The target is the sulfur carrier subunit of molybdopterin synthase, which supplies sulfur for making the molybdenum cofactor.

Target sequence: MRVELRLYASLGRYMPERKSGPSEFMEVVEGSTIRALLEELRVPLDSVKIIFLNGLHANGDEVLRDGDRVGVFPPVAGG

Its site combines a strand surface bearing Y8, I50, F52 and F73, the positive charges of K49 and R69, a loop at G55 to H57, and a nonpolar stretch from P74 to A77.

The starting design is a helical minibinder of 75 residues: QNKERLEKILEIFEAILSLIASDEEVEEKKEFVEKNVSEDELEEELSKIMDTAKSEEQLPKSLLKWVEKVMKRAQ

Folding the sequences together gives this model.
Amino acid sequence: MRVELRLYASLGRYMPERKSGPSEFMEVVEGSTIRALLEELRVPLDSVKIIFLNGLHANGDEVLRDGDRVGVFPPVAGG
Amino acid sequence: QNKERLEKILEIFEAILSLIASDEEVEEKKEFVEKNVSEDELEEELSKIMDTAKSEEQLPKSLLKWVEKVMKRAQ
């Protein structure tokens, strides 16, 4: 299945190589959670502050569906 | 180091504003905030906006509203 993933700010270094086009859809094993996807890309969980799933807050345990859109932000510096 | 901390805060600021604003507008507002808002106030407000925004769509709108308020305050 395919999902659209955007890793914002410093997290962008964990994105797979971009294909041509405005957005990256990536292949994800069916049944994967958002957390499993981030772990596969080796995103440090301590670097995840906000997860959006289809524009709404998510906690990472949601099971991804074909065509889902995920956006991830890191924490603001400091305490 | 304060400069490194500020740069990380501004990176998140830029990422959020880029969801709604042009690259030129984002740079203009980033530079304004960097020069006119303390690092502590920026971190606090940015964290508040990130913690309270109800959606990915609302997040940049809330930040832009705050930035425009601060720019008007400086006039």

All structures and binding effects here are computed, and none has been tested experimentally. Each candidate is made from the reference, the best design so far, and mutations always refer to the binder.

Predicted affinity falls sharply following E11L/D51E/E56L, and no reliable pose emerges. In the reference, binder E11 hydrogen-bonds to the backbone of target S10, while binder D51 and E56 form salt bridges with target K49 and R69. Leucine side chains cannot make such bonds, but the mutations' effects cannot be separated.

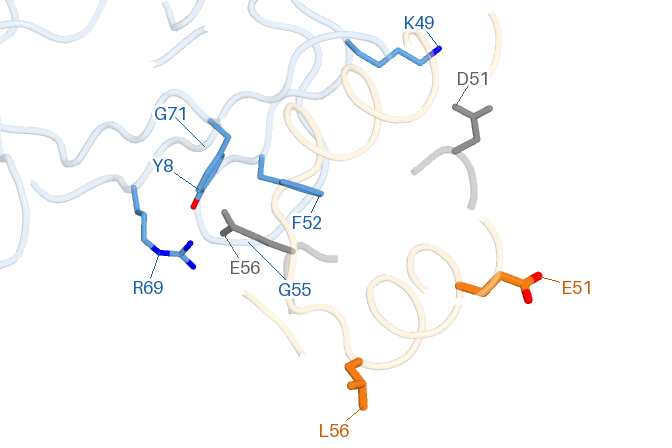
E56L and D51E are overlaid on the reference pose, with old side chains gray, new ones orange, and target residues including K49 and R69 blue. Throughout, dashed lines are the polar contacts of just the one model drawn; some don't hold up in repeat predictions, and the text doesn't count them.

The I16F/E43L variant is predicted to bind much more weakly than the reference. Binder F16 still meets target F73, and L43 adds target A77 but gives up a hydrogen bond to the G78 backbone. Binder I9, M50 and A53 also lose contacts, suggesting that the disturbance spreads.

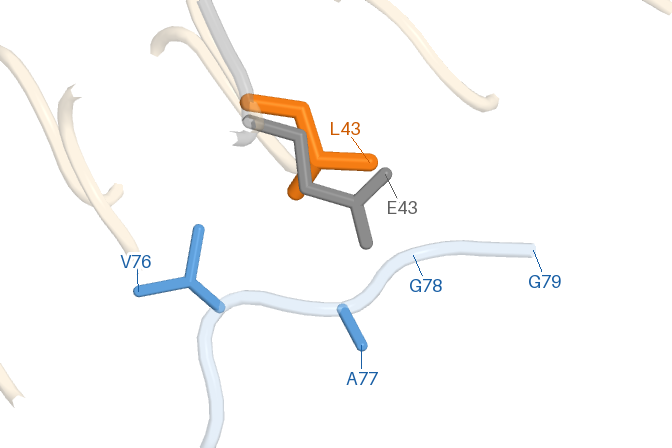
E43L is shown beside target V76, A77 and G78.

Honestly, the I16Y/M50L mutant looks like a big step backward in the model, with no dependable pose. Binder I16 in helix 1 and M50 in helix 3 both rest against target F73 in the reference. A bulky tyrosine or a branched leucine may fit that shared surface poorly.

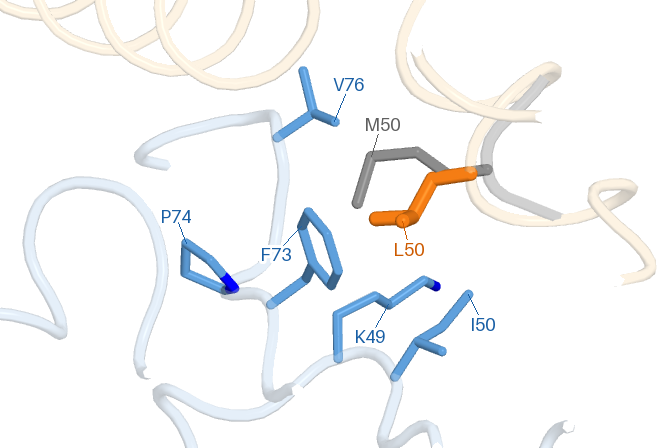
M50L is shown with target K49, I50 and F73.

Computed affinity increases following K8H/E56A, and this candidate becomes the reference. Where binder K8 only grazed target A77, H8 lies against P74 and V76 and hydrogen-bonds to the backbone of P75 and V76. A compact, polar ring plausibly suits this loop. Binder A56 keeps target F52 and G55 but loses the bonds to Y8 and R69, so histidine seems the likelier contributor, though it is not tested alone.

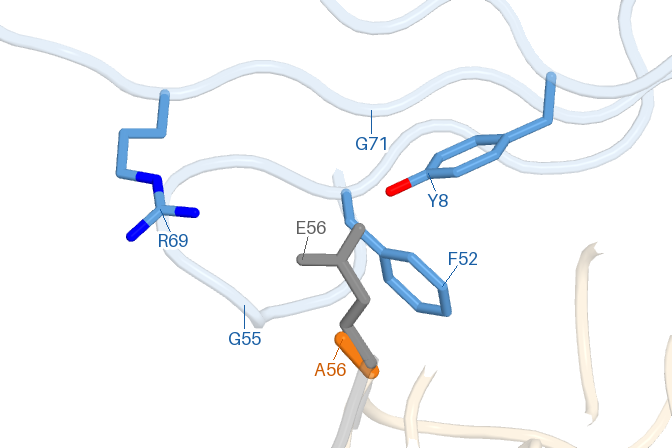
E56A is shown among target Y8, F52, G55 and R69.

The M50F/A56K variant is a far weaker binder by prediction and cannot be placed reliably. Phenylalanine may be too rigid where binder M50 lay along target K49 and I50, and the new lysine could be repelled by target R69.

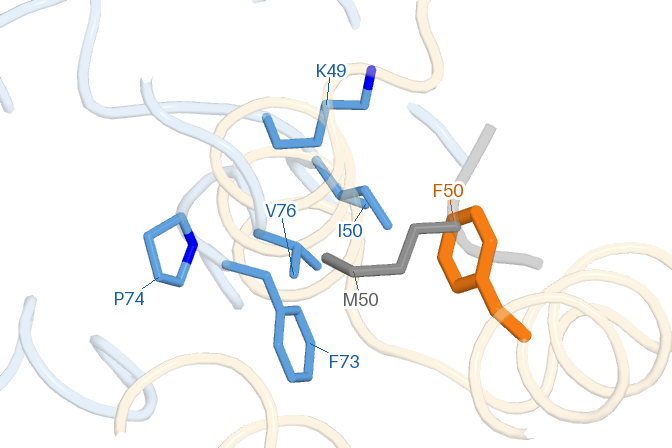
M50F is overlaid on the reference pose near target K49, I50 and F73.

The A15W/M50L mutant looks like a major loss in modeled binding, and its pose is uncertain. Binder A15 in helix 1 sits against target Y8 in the reference, perhaps leaving no room for tryptophan. M50L again accompanies a loss, so either mutation could be responsible.

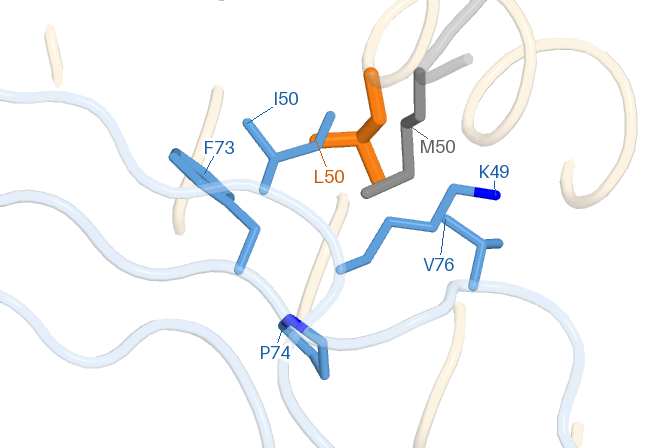
M50L appears beside target K49, I50 and V76.

Expected affinity drops steeply following A15M/D51Q, with no trustworthy pose. Methionine may crowd target Y8 where alanine fitted, and neutral glutamine cannot reproduce the salt bridge from binder D51 to target K49.

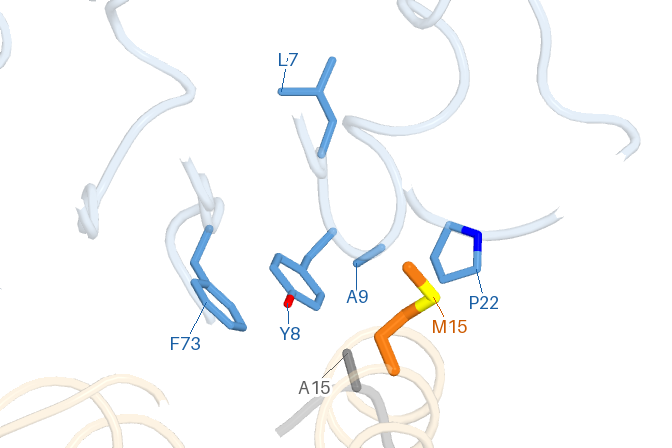
A15M is shown near target Y8, A9 and F73.

The E11D/K54F variant is predicted to be a stronger binder and becomes the reference. The shorter binder D11 now only brushes target A9, while loop residue F54 keeps the backbone hydrogen bond to target H57. Binder L19 gains contact with target F73 as binder L59 loses it. These small changes do not clearly explain the gain.

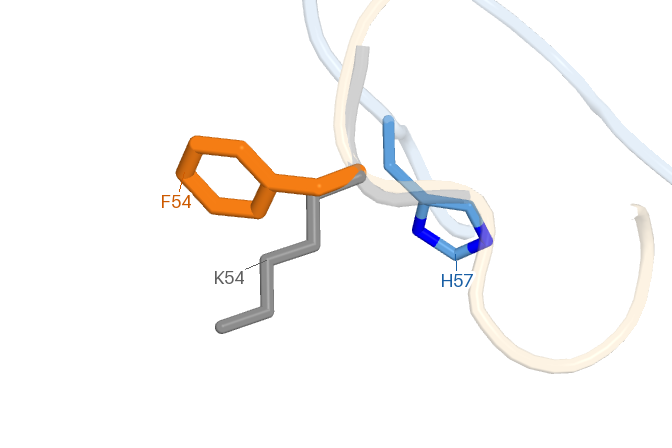
K54F is shown beside target H57.

Frankly, the A15Y/S55L mutant looks like a large setback in predicted binding, without a settled pose. Tyrosine again adds bulk facing target Y8, and leucine replaces a loop serine that only skimmed target F52, G55 and L56. Crowding is plausible at either position.

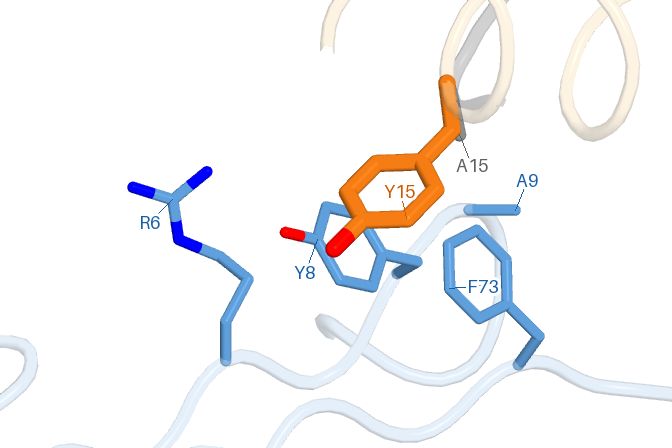
A15Y is overlaid on the reference pose near target Y8 and F73.

Modeled affinity decreases greatly following L19K/F54N/A56K. The binder shifts, and none of the mutated residues holds a lasting contact. Lysine seems a poor substitute for binder L19 against the rings of target Y8 and F73, and binder K56 again risks repulsion from target R69.

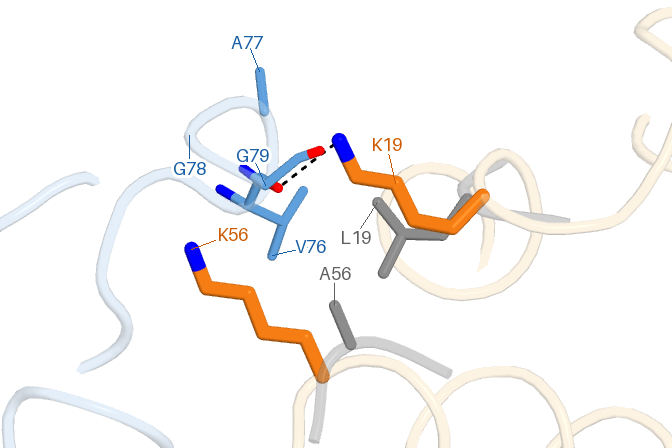
L19K and A56K are shown with target V76 to G79, with the old binder overlaid on the new pose.

The H8L/M50F variant is expected to bind far more weakly than the reference, and its placement is unresolved. Leucine cannot make the side-chain hydrogen bonds that histidine can offer the backbone of target P75 and V76, while phenylalanine again replaces the binder's flexible M50.

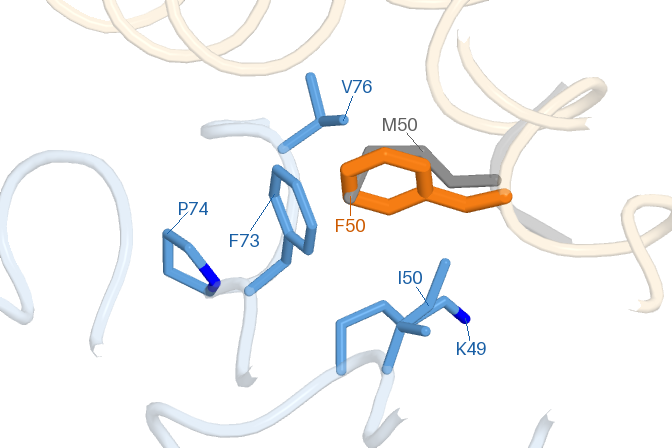
M50F is shown with target K49, I50 and F73.

The I12L/S47I mutant looks like a long step backward computationally, yielding no convincing pose. In the reference, binder I12 nestles against target P74 and V76, and binder S47 just reaches V76. Altered branching or added bulk may spoil the fit even though both new residues are nonpolar.

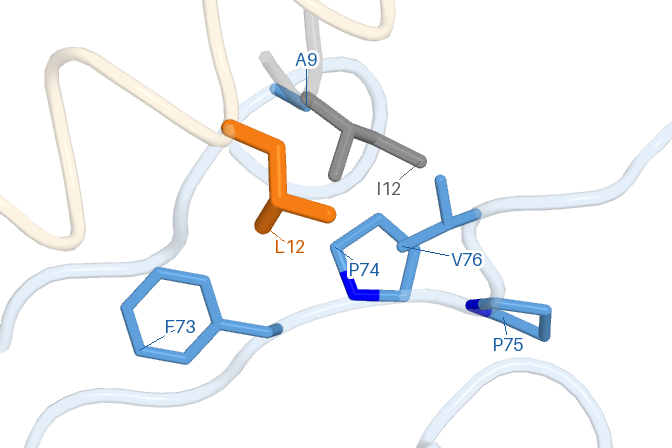
I12L is shown beside target P74, P75 and V76.

Predicted affinity falls substantially following H8F/F54K/A56E. Binder F8 retains target V76 but loses P74 and the backbone hydrogen bonds, suggesting that a ring alone is insufficient. Binder positions 54 and 56 keep their contacts, with no salt bridge to target R69, although undoing K54F may also matter.

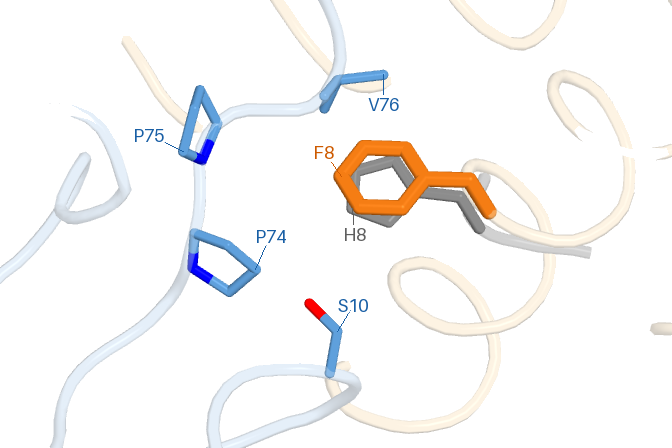
H8F is shown against target P74, P75 and V76.

The Q1S/N2E/A56E variant is computed to be a stronger binder and becomes the reference. Binder positions 1 and 2 make no stable target contact before or after. This time E56 regains the salt bridge to target R69 while keeping F52 and G55. That charge pairing is a plausible explanation, though the terminal mutations could contribute indirectly.

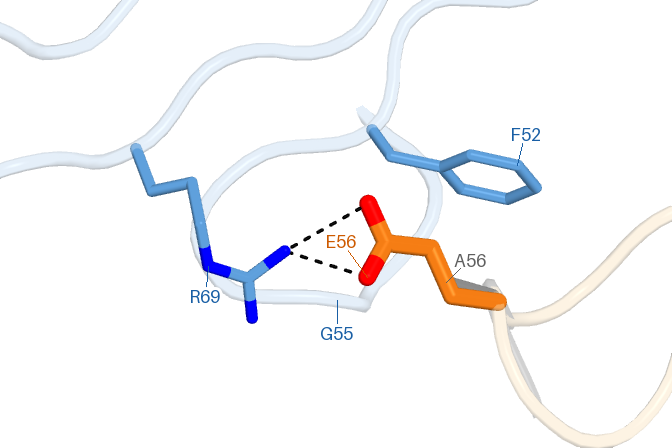
A56E is shown with target F52, G55 and R69.

Honestly, the D11E/E56V mutant looks much worse in predicted binding. Binder E11 recovers contact with target A9, but V56 loses the bridge to target R69, and binder A53 leaves target I50. Valine still touches target F52 and G55, which hints that packing cannot replace the charge.

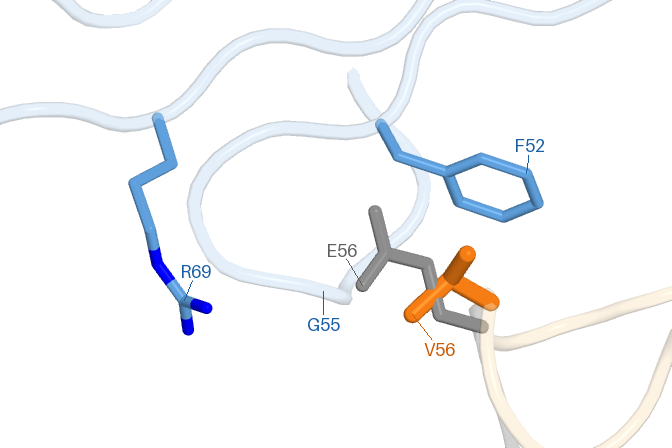
E56V is shown with target F52, G55 and R69.

Computed affinity declines sharply following E43W/E56N, leaving no credible pose. Tryptophan may be too large where binder E43 in helix 3 met target V76, and asparagine lacks glutamate's reach and charge for target R69.

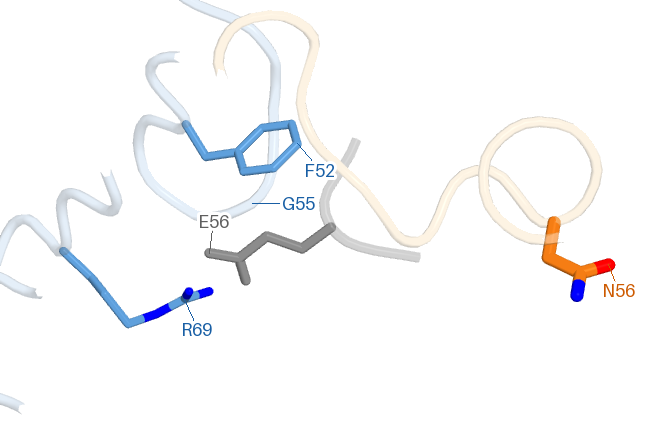
E56N is overlaid on the reference pose near target F52, G55 and R69.

The M50Y/D51E variant is a much weaker binder in the prediction. Binder Y50 adds contacts with target F73, P75 and V76 and hydrogen-bonds to the P74 backbone. However, binder E51 loses the bridge to target K49, and binder H8 no longer packs against V76. Extra contacts need not mean improvement, and the acid's length may matter alongside its charge.

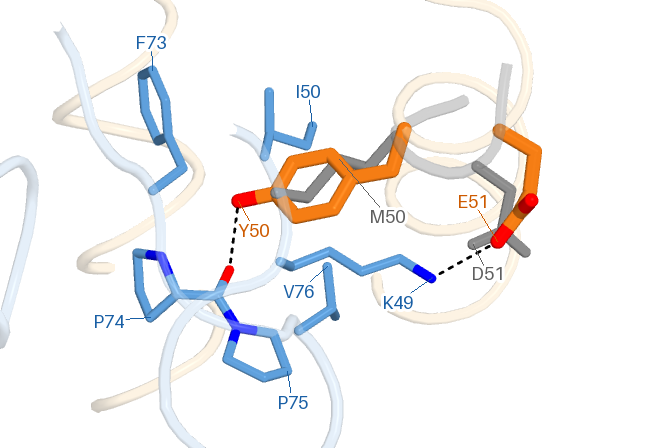
M50Y and D51E are shown among target K49, I50 and F73 to V76.

The M50F/F54Y/L59M mutant looks like a severe loss in modeled binding. The pose moves: binder F50 trades target K49 and I50 for F73, Y54 loses the backbone bond to target H57, and M59 in helix 4 leaves target F52. M50F is a recurring suspect, but is never isolated.

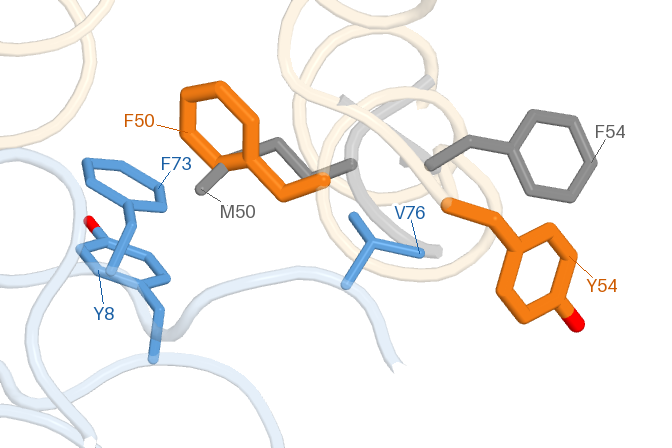
M50F and F54Y are shown with target Y8, F73 and V76, with the old binder overlaid on the new pose.

The best design overall is the Q1S/N2E/A56E candidate. It differs from the start by Q1S/N2E/K8H/E11D/K54F, since position 56 has returned to glutamate. It is predicted to bind far better than the start, with a confidently modeled interface.

Final sequence: SEKERLEHILDIFEAILSLIASDEEVEEKKEFVEKNVSEDELEEELSKIMDTAFSEEQLPKSLLKWVEKVMKRAQ

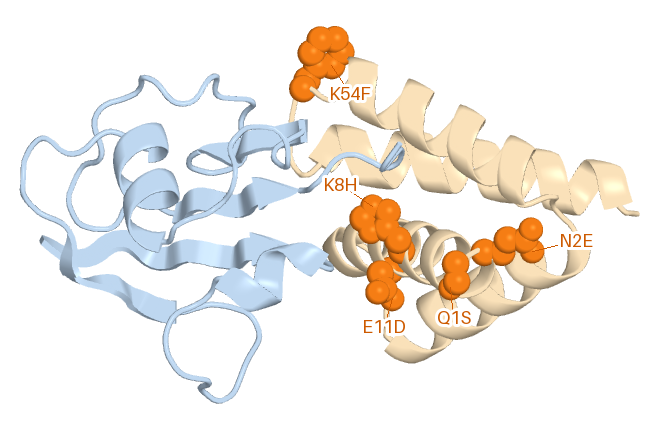
The final complex shows the target in pale blue and the binder in pale orange, with side chains that differ from the start as orange spheres.

For this target, the predictions favor a closely fitted nonpolar center with specific polar partners around it. Target P74 to V76 suits a hydrogen-bonding histidine at binder position 8, supported by binder I12, E43 and L46. The target's aromatic Y8, F73 and F52 suit the binder's small A15 and aliphatic I16, L19 and L59, while flexible M50 covers target K49 and I50. Binder D51 and E56 supply acids for target K49 and R69, and the backbone at binder positions 54 and 56 bonds to target H57 and G55.

Because the mutations come in groups, what to avoid is an inference: bulk at binder position 15, leucine or aromatics at 50, purely nonpolar residues at 8, lysine at 19 or 56, and replacements for D51.